Biochemist: How does a nanobody grip a largely helical surface where hydrophobic side chains lie among polar and charged ones, which are costly to strip of water? The target here is a DUF7674 domain-containing protein from Pseudomonadota.

Target sequence: MSAWRRKAIEAAPELSQTIQRSCSAMAAWIELRFSFKQAVKRGDMQQSRRILDYARYCLAAPSAEINTAVVFGFIEHLAEDDVVRSQLPKLISARELKDWRTIMLNHAGEEEIEKLEAALRLK

Starting nanobody: QVQLVESGGGLVQAGGSLRLSCAASGFTTPDYVMAWFRRAPGKEREFVAAILSGDDTTFYTDSVKGRFTISRDHAKNTVSLQMNSLRPEDTAVYYCAALLISKDDGGPKAQLYWGQGTRVTVSA

Folding the sequences together gives this model.
Amino acid sequence: MSAWRRKAIEAAPELSQTIQRSCSAMAAWIELRFSFKQAVKRGDMQQSRRILDYARYCLAAPSAEINTAVVFGFIEHLAEDDVVRSQLPKLISARELKDWRTIMLNHAGEEEIEKLEAALRLK
Amino acid sequence: QVQLVESGGGLVQAGGSLRLSCAASGFTTPDYVMAWFRRAPGKEREFVAAILSGDDTTFYTDSVKGRFTISRDHAKNTVSLQMNSLRPEDTAVYYCAALLISKDDGGPKAQLYWGQGTRVTVSA
Repeated sequence: MSAWRRKAIEAAPELSQTIQRSCSAMAAWIELRFSFKQAVKRGDMQQSRRILDYARYCLAAPSAEINTAVVFGFIEHLAEDDVVRSQLPKLISARELKDWRTIMLNHAGEEEIEKLEAALRLK
Repeated sequence: QVQLVESGGGLVQAGGSLRLSCAASGFTTPDYVMAWFRRAPGKEREFVAAILSGDDTTFYTDSVKGRFTISRDHAKNTVSLQMNSLRPEDTAVYYCAALLISKDDGGPKAQLYWGQGTRVTVSA
């Protein structure tokens, strides 16, 4: 079992079978994105933070394939859902929003990102 | 300024082939991932294929594996998507994307750039 797959399972053990069956890191991140959205919507902040911490690990990894998978499969979509977006101030930092801004604008409008920036500044 | 310009879209019959091209300019480094995305009518934009910087490693969404091939011409600074065995469900606006990751002070940063798209229509 590859390193990225082992760490994904550690981050989301309830998805172990799904992650083991995934043909690529990109395919796994699509499933993790759905699980993250559901965790945030039901108020499961522990699982939300575990998945997000794994995303941080993937973005920092030396592999361009792993970086690409987490950006296109997960980070790009972080602010697209209204409910999930409203909870992001509890989950990400102002520095992360600044660093991820151009990625997140793909699925969220400028106005919504500006509101998020303002919310993070008040924290 | 970074610019991505797609070309090669058009109308094609099911079973046919089409080659898309994307010219990249304005980057200060050659170290960027190139990708293709598509948006079908009424749907969200979805990932199609990517080619990594350096070793030109490729990967694809499952529905296009074996039919689509992404490639890069380093001399022309272009990326191409060869689309074979086209199906009506491949009908979409196809977007070229570039991803630049910088791992400098304060951790990793990612910048994502998009072209304006090229339309592909596959008729039954």

Structural biologist: Every structure and binding effect I describe is computed, not measured. Numbering runs sequentially along each chain, without an antibody scheme. Each trial makes one mutation in the parent sequence, meaning the best design so far.

Biochemist: Would arginine in place of Gly107 hurt the binder's grip?

Structural biologist: No, predicted binding holds about steady. This CDR3 glycine has no consistent contact. Arginine forms a salt bridge with target Asp99 but also lies against the positive Arg95, so attraction and repulsion may cancel. Glycine stays.

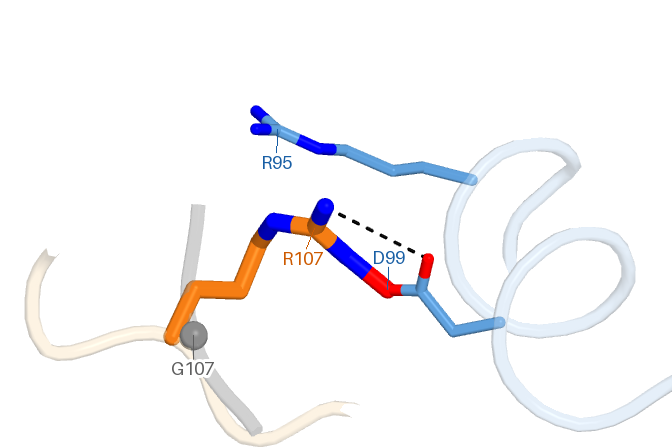
Arginine (orange) in place of binder Gly107 (gray), with target Arg95 and Asp99 (blue). In every panel, a dashed line is a polar contact in that particular model; the text counts only contacts that most of the models share.

Biochemist: Does isoleucine in place of Leu99 outperform the parent sequence?

Structural biologist: No, it is predicted to underperform. This CDR3 leucine rests against target Val71 and Phe72, whereas the variant has no reliable pose. Isoleucine is similarly hydrophobic, so its branching nearer the backbone may be the trouble.

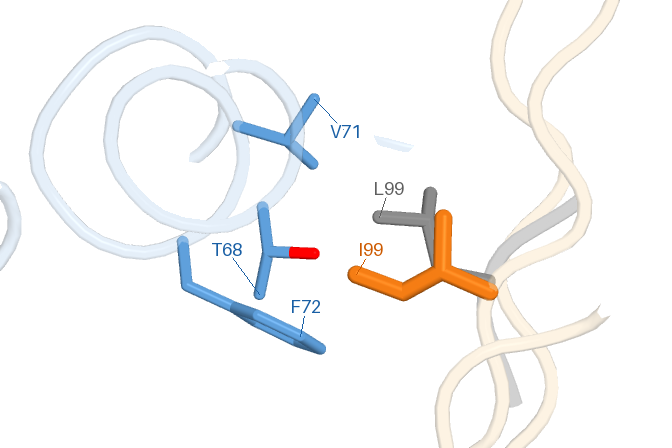
Isoleucine in place of binder Leu99, with target Thr68, Val71 and Phe72.

Biochemist: What would you anticipate from valine in place of Ala50?

Structural biologist: Essentially no predicted change, so alanine stays. Either side chain at this CDR2 position only grazes target Thr68. The extra carbons add no clear contact, and binder Phe59 loses its packing against that threonine.

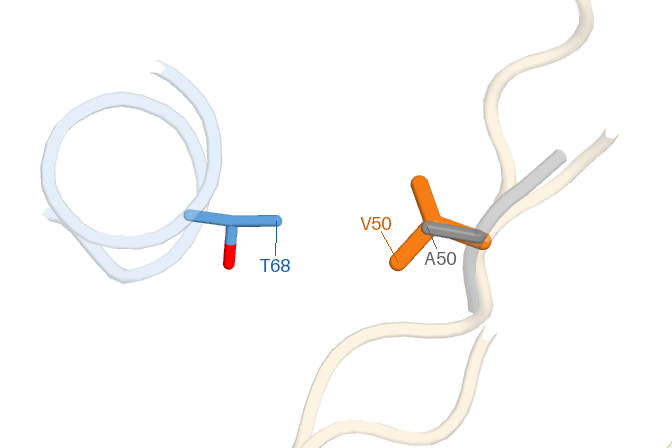
Valine in place of binder Ala50, with target Thr68.

Biochemist: Does tyrosine in place of Leu99 damage binding?

Structural biologist: It does; predicted binding suffers badly. Where leucine meets target Val71 and Phe72, tyrosine leaves the binder without a convincing placement. Its large ring and polar hydroxyl probably suit that hydrophobic patch poorly.

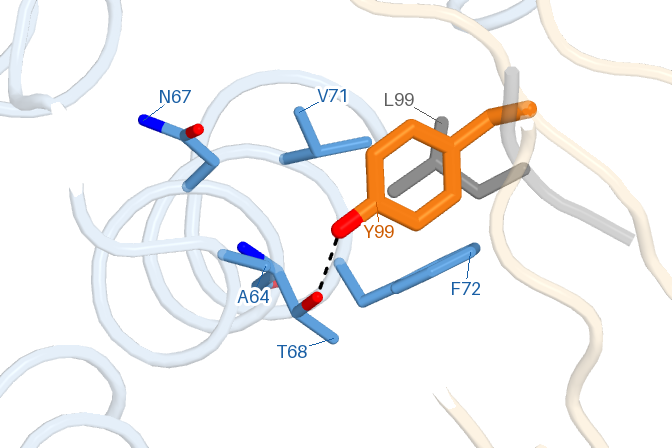
Tyrosine in place of binder Leu99, with target Ala64, Asn67, Thr68, Val71 and Phe72.

Biochemist: Would glutamine in place of Gly106 weaken the grip?

Structural biologist: No, modelled binding is about the same. The CDR3 glycine brushes target Arg95 and Asp99. Glutamine lies against Arg95 and hydrogen-bonds to it, while binder Ala110 gains a backbone hydrogen bond with target Asp99. These bonds may merely replace bonds to water, and the mutation is not kept.

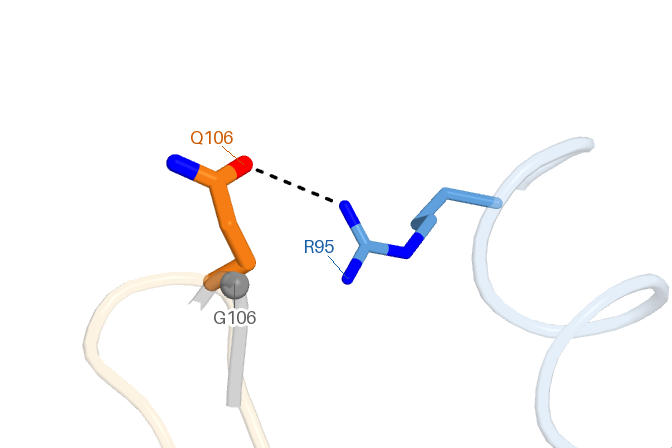
Glutamine in place of binder Gly106, with target Arg95.

Biochemist: Does histidine in place of Val33 beat the parent sequence?

Structural biologist: No, it is predicted to bind less well. This CDR1 valine scarcely reaches target Thr68, and the variant's pose is uncertain, so the contacts don't explain the decline.

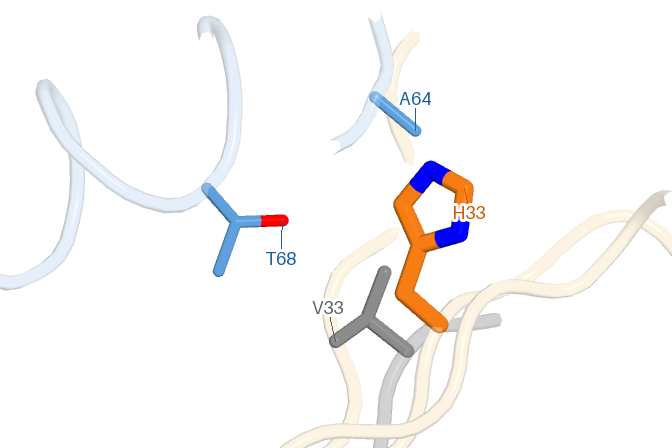
Histidine in place of binder Val33, with target Ala64 and Thr68.

Biochemist: What would you expect from glutamate in place of Ile101?

Structural biologist: A steep predicted decline. This CDR3 isoleucine lies against target Asn67, and with glutamate no dependable pose emerges. A plausible cause is the cost of partly burying a charge where a hydrocarbon sits.

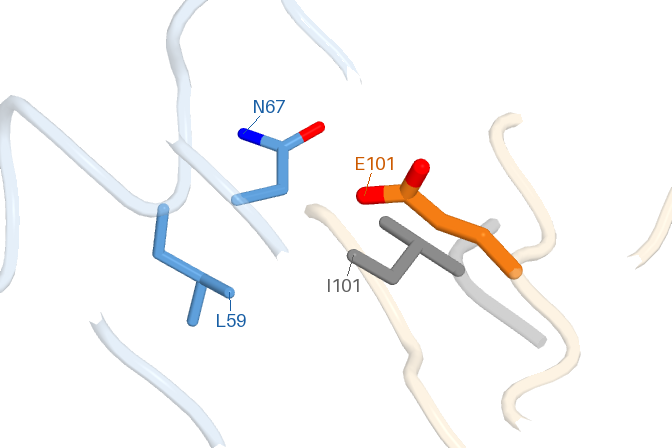
Glutamate in place of binder Ile101, laid onto the parent sequence's pose, with target Leu59 and Asn67.

Biochemist: Assess whether leucine in place of Ala110 damages binding.

Structural biologist: It doesn't; predicted binding improves greatly, and this becomes the parent sequence. The CDR3 alanine touches only target Ile103. Leucine also reaches Val71, Ile75 and Trp100, and its backbone hydrogen-bonds to target Asp99 and Thr102. It appears to fill a hydrophobic pocket that alanine leaves mostly empty. Nearby, binder Leu112 trades target Phe72 for Thr102, and binder Pro108 loses target Ala60.

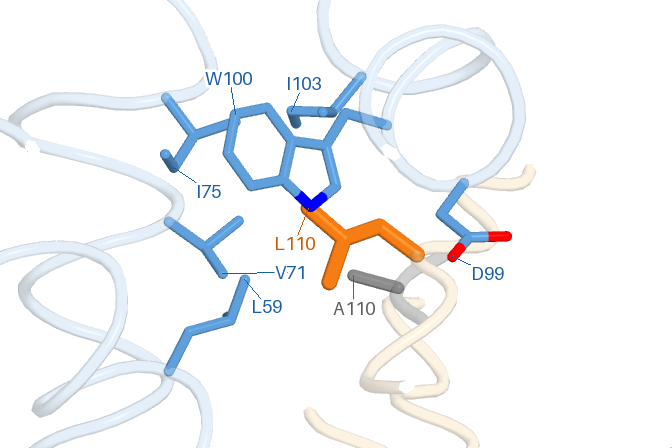
Leucine in place of binder Ala110, with target Leu59, Val71, Ile75, Asp99, Trp100 and Ile103.

Biochemist: On this background, would valine in place of Ala50 hurt?

Structural biologist: Yes, now it weakens predicted binding. Alanine lightly touches target Phe72, while valine presses against Thr68. Binder Phe47 loses its contact with Phe72, and binder Leu112 switches its packing from target Thr102 back to Phe72. The added bulk may disturb its neighbors in this arrangement, so alanine stays.

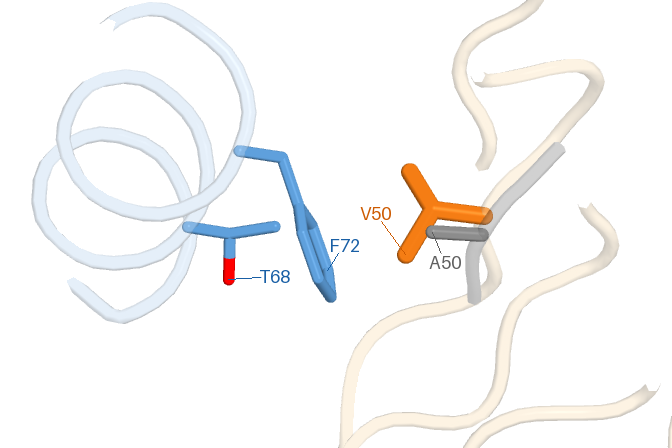
Valine in place of binder Ala50, with target Thr68 and Phe72.

Biochemist: Does aspartate in place of Gly107 outperform the parent sequence?

Structural biologist: No, it underperforms in the prediction. Glycine skims target Arg95 and Asp99; aspartate makes a salt bridge with the first but approaches the second's negative charge. Neither charge helps here, probably because each meets both a partner and a repelling neighbor.

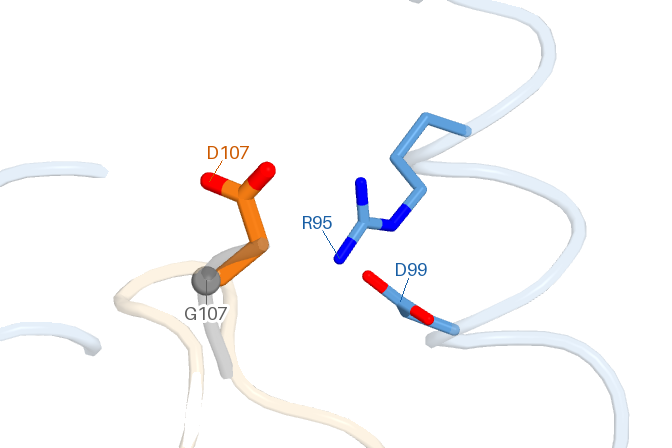
Aspartate in place of binder Gly107, with target Arg95 and Asp99.

Biochemist: If you put threonine in place of Leu52, what would you anticipate?

Structural biologist: A large predicted improvement, and the mutation is carried forward. This CDR2 leucine contacts target Ala64, Glu65 and Thr68, while threonine keeps only Ala64. Binder Ala50 now settles against target Phe72, and binder Leu110 exchanges target Ile75 for Leu59. A smaller, more polar residue may let the interface seat differently, though the contacts don't account for so large a gain.

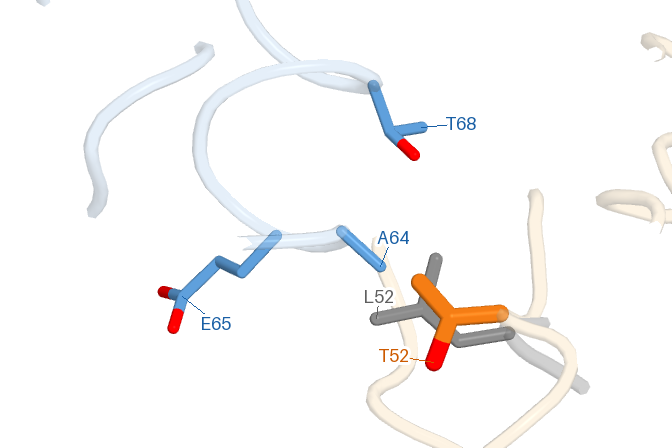
Threonine in place of binder Leu52, with target Ala64, Glu65 and Thr68.

Biochemist: Is asparagine in place of Leu112 damaging?

Structural biologist: It is; computed binding suffers severely. This CDR3 leucine covers target Thr102 and Ile103, with a backbone hydrogen bond to Thr102. Asparagine keeps only Ile103 and bonds to target Asn106 instead. Binder framework residues Phe37, Glu44 and Arg45 also lose contacts with target Glu76, His107 and Asn106, respectively. One new hydrogen bond seems poor compensation.

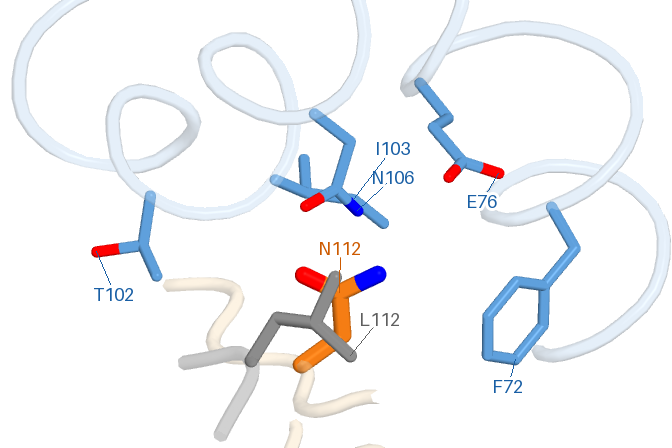
Asparagine in place of binder Leu112, with target Phe72, Glu76, Thr102, Ile103 and Asn106.

Biochemist: Would threonine in place of Ile101 loosen the grip?

Structural biologist: Yes, predicted binding is much weaker. Threonine hardly reaches target Asn67, which isoleucine rests against. Binder Ala50 and Phe59 lose target Phe72 and Met26, respectively, binder Leu110 loses its backbone bond to target Asp99, and binder Lys109 nears the like charge of target Arg95. Together with the glutamate result, this suggests the position needs hydrophobic bulk despite its polar neighbor.

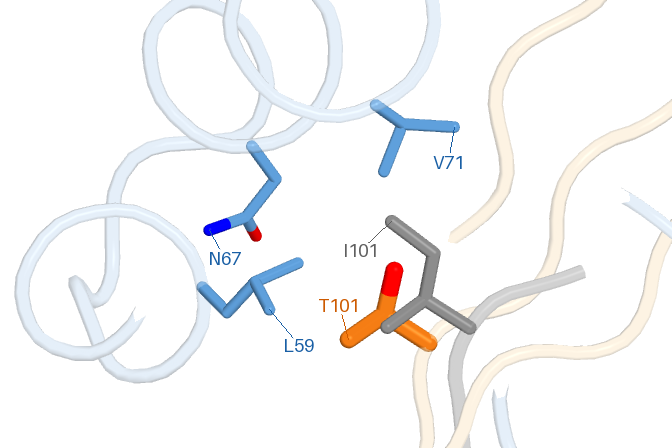
Threonine in place of binder Ile101, with target Leu59, Asn67 and Val71.

Biochemist: Does valine in place of Pro108 do better than the parent sequence?

Structural biologist: Yes, it is predicted to bind better and becomes the parent sequence. Both residues contact target Leu59 from CDR3, but valine adds a backbone hydrogen bond to target Trp100, and binder Asp104 gains a salt bridge with target Arg95. Removing proline's ring frees the backbone and restores its amide hydrogen, which may let the loop fit more closely.

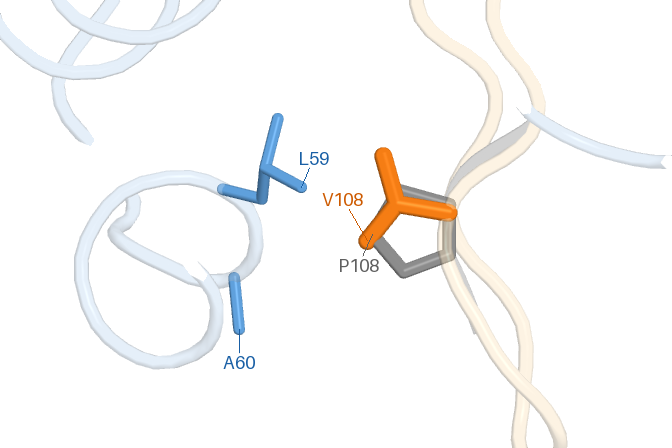
Valine in place of binder Pro108, with target Leu59 and Ala60.

Biochemist: What outcome would you expect for arginine in place of Phe59?

Structural biologist: A large predicted decline. This CDR2 ring spans target Met26, Glu65, Thr68 and Ala69. Arginine keeps the first two and forms a salt bridge with Glu65, while binder Arg45 loses its bond to target Asn106. The charge pair apparently cannot replace the ring's broad packing.

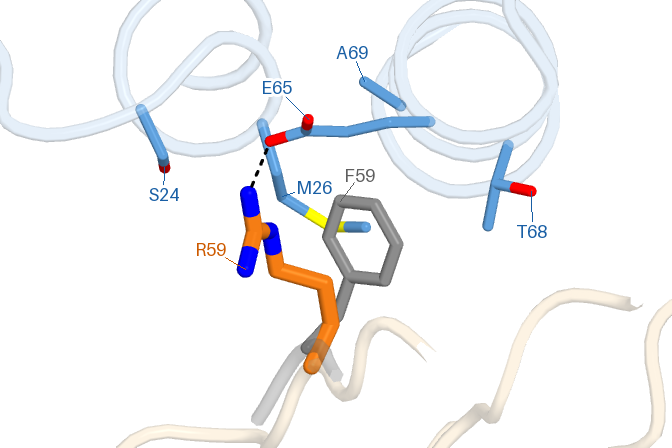
Arginine in place of binder Phe59, with target Ser24, Met26, Glu65, Thr68 and Ala69.

Biochemist: Assess whether leucine in place of Thr52 harms binding.

Structural biologist: It doesn't; predicted binding is about level, and threonine stays. Leucine regains target Glu65 and Thr68 alongside Ala64, while binder Leu110 loses target Leu59. Threonine's earlier advantage doesn't reappear with Val108 in the binder, so it may depend on background; the contacts don't show why.

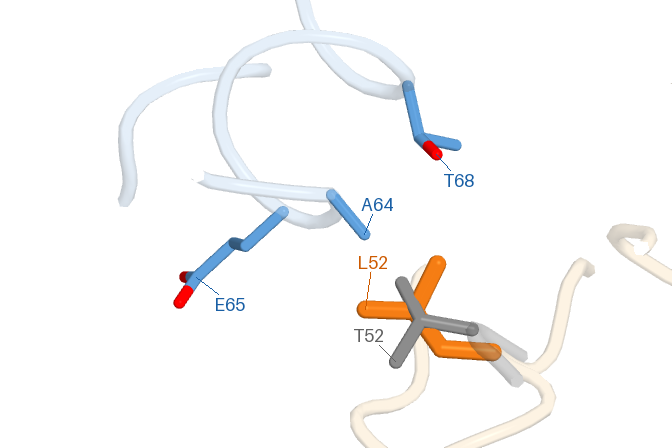
Leucine in place of binder Thr52, with target Ala64, Glu65 and Thr68.

Biochemist: Would asparagine in place of Phe59 hurt the binder's hold?

Structural biologist: Yes, it is expected to weaken it. Asparagine retains target Met26 but gives up Glu65, Thr68 and Ala69, although binder Leu112 regains target Phe72. As with arginine, losing the broad aromatic face is the likely cost.

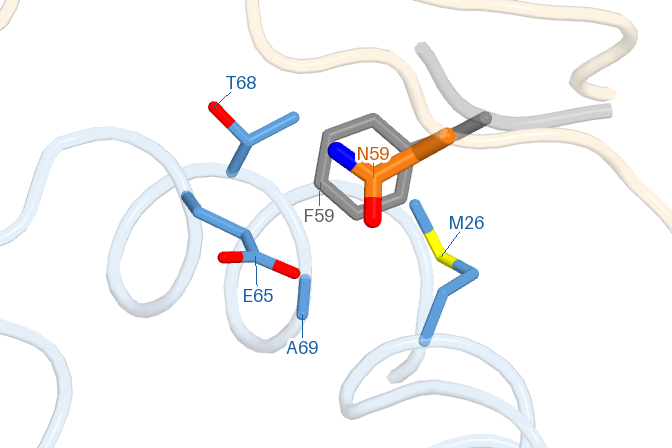
Asparagine in place of binder Phe59, with target Met26, Glu65, Thr68 and Ala69.

Biochemist: Which design comes out best overall?

Structural biologist: The one with leucine in place of Ala110, threonine in place of Leu52 and valine in place of Pro108. It is predicted to bind far better than the starting nanobody, with a confidently modelled interface.

Final sequence: QVQLVESGGGLVQAGGSLRLSCAASGFTTPDYVMAWFRRAPGKEREFVAAITSGDDTTFYTDSVKGRFTISRDHAKNTVSLQMNSLRPEDTAVYYCAALLISKDDGGVKLQLYWGQGTRVTVSA

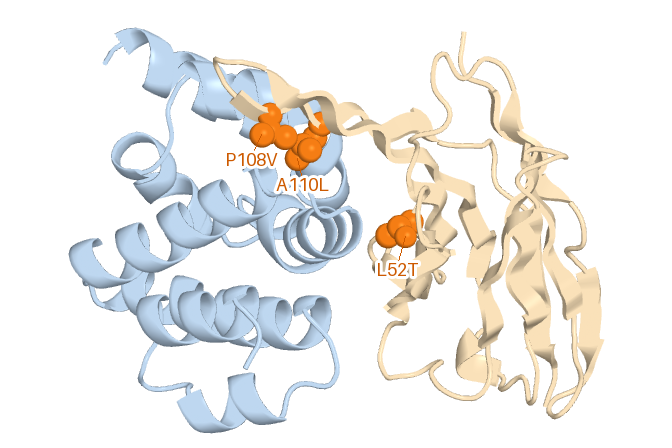
The final complex, with the target pale blue, the binder pale orange and the side chains that differ from the start as orange spheres.

Biochemist: So what does this target want from a binder?

Structural biologist: The predictions favor well-fitted hydrophobic side chains in CDR3. Binder Leu110 reaches among target Leu59, Val71, Trp100 and Ile103. Binder Leu99 covers target Val71 and Phe72, binder Ile101 meets target Asn67, and binder Leu112 lies over target Thr102 and Ile103. Shape seems to matter too, since even isoleucine does worse at position 99. Backbone hydrogen bonds accompany this packing, and valine is preferred to proline at binder position 108.

In CDR2, they favor the aromatic Phe59 across target Met26, Glu65, Thr68 and Ala69, and a small alanine at position 50, which joins binder Phe37 and Phe47 around target Phe72. Threonine suits binder position 52, though leucine does about as well in the final background.

They argue against swapping binder Phe59, Ile101 or Leu112 for polar or charged residues, and against extra bulk at positions 33, 50 and 99. New polar contacts from binder positions 106 and 107 to target Arg95 and Asp99 bring no predicted gain, so a salt bridge or hydrogen bond alone is a weak reason to keep a mutation here.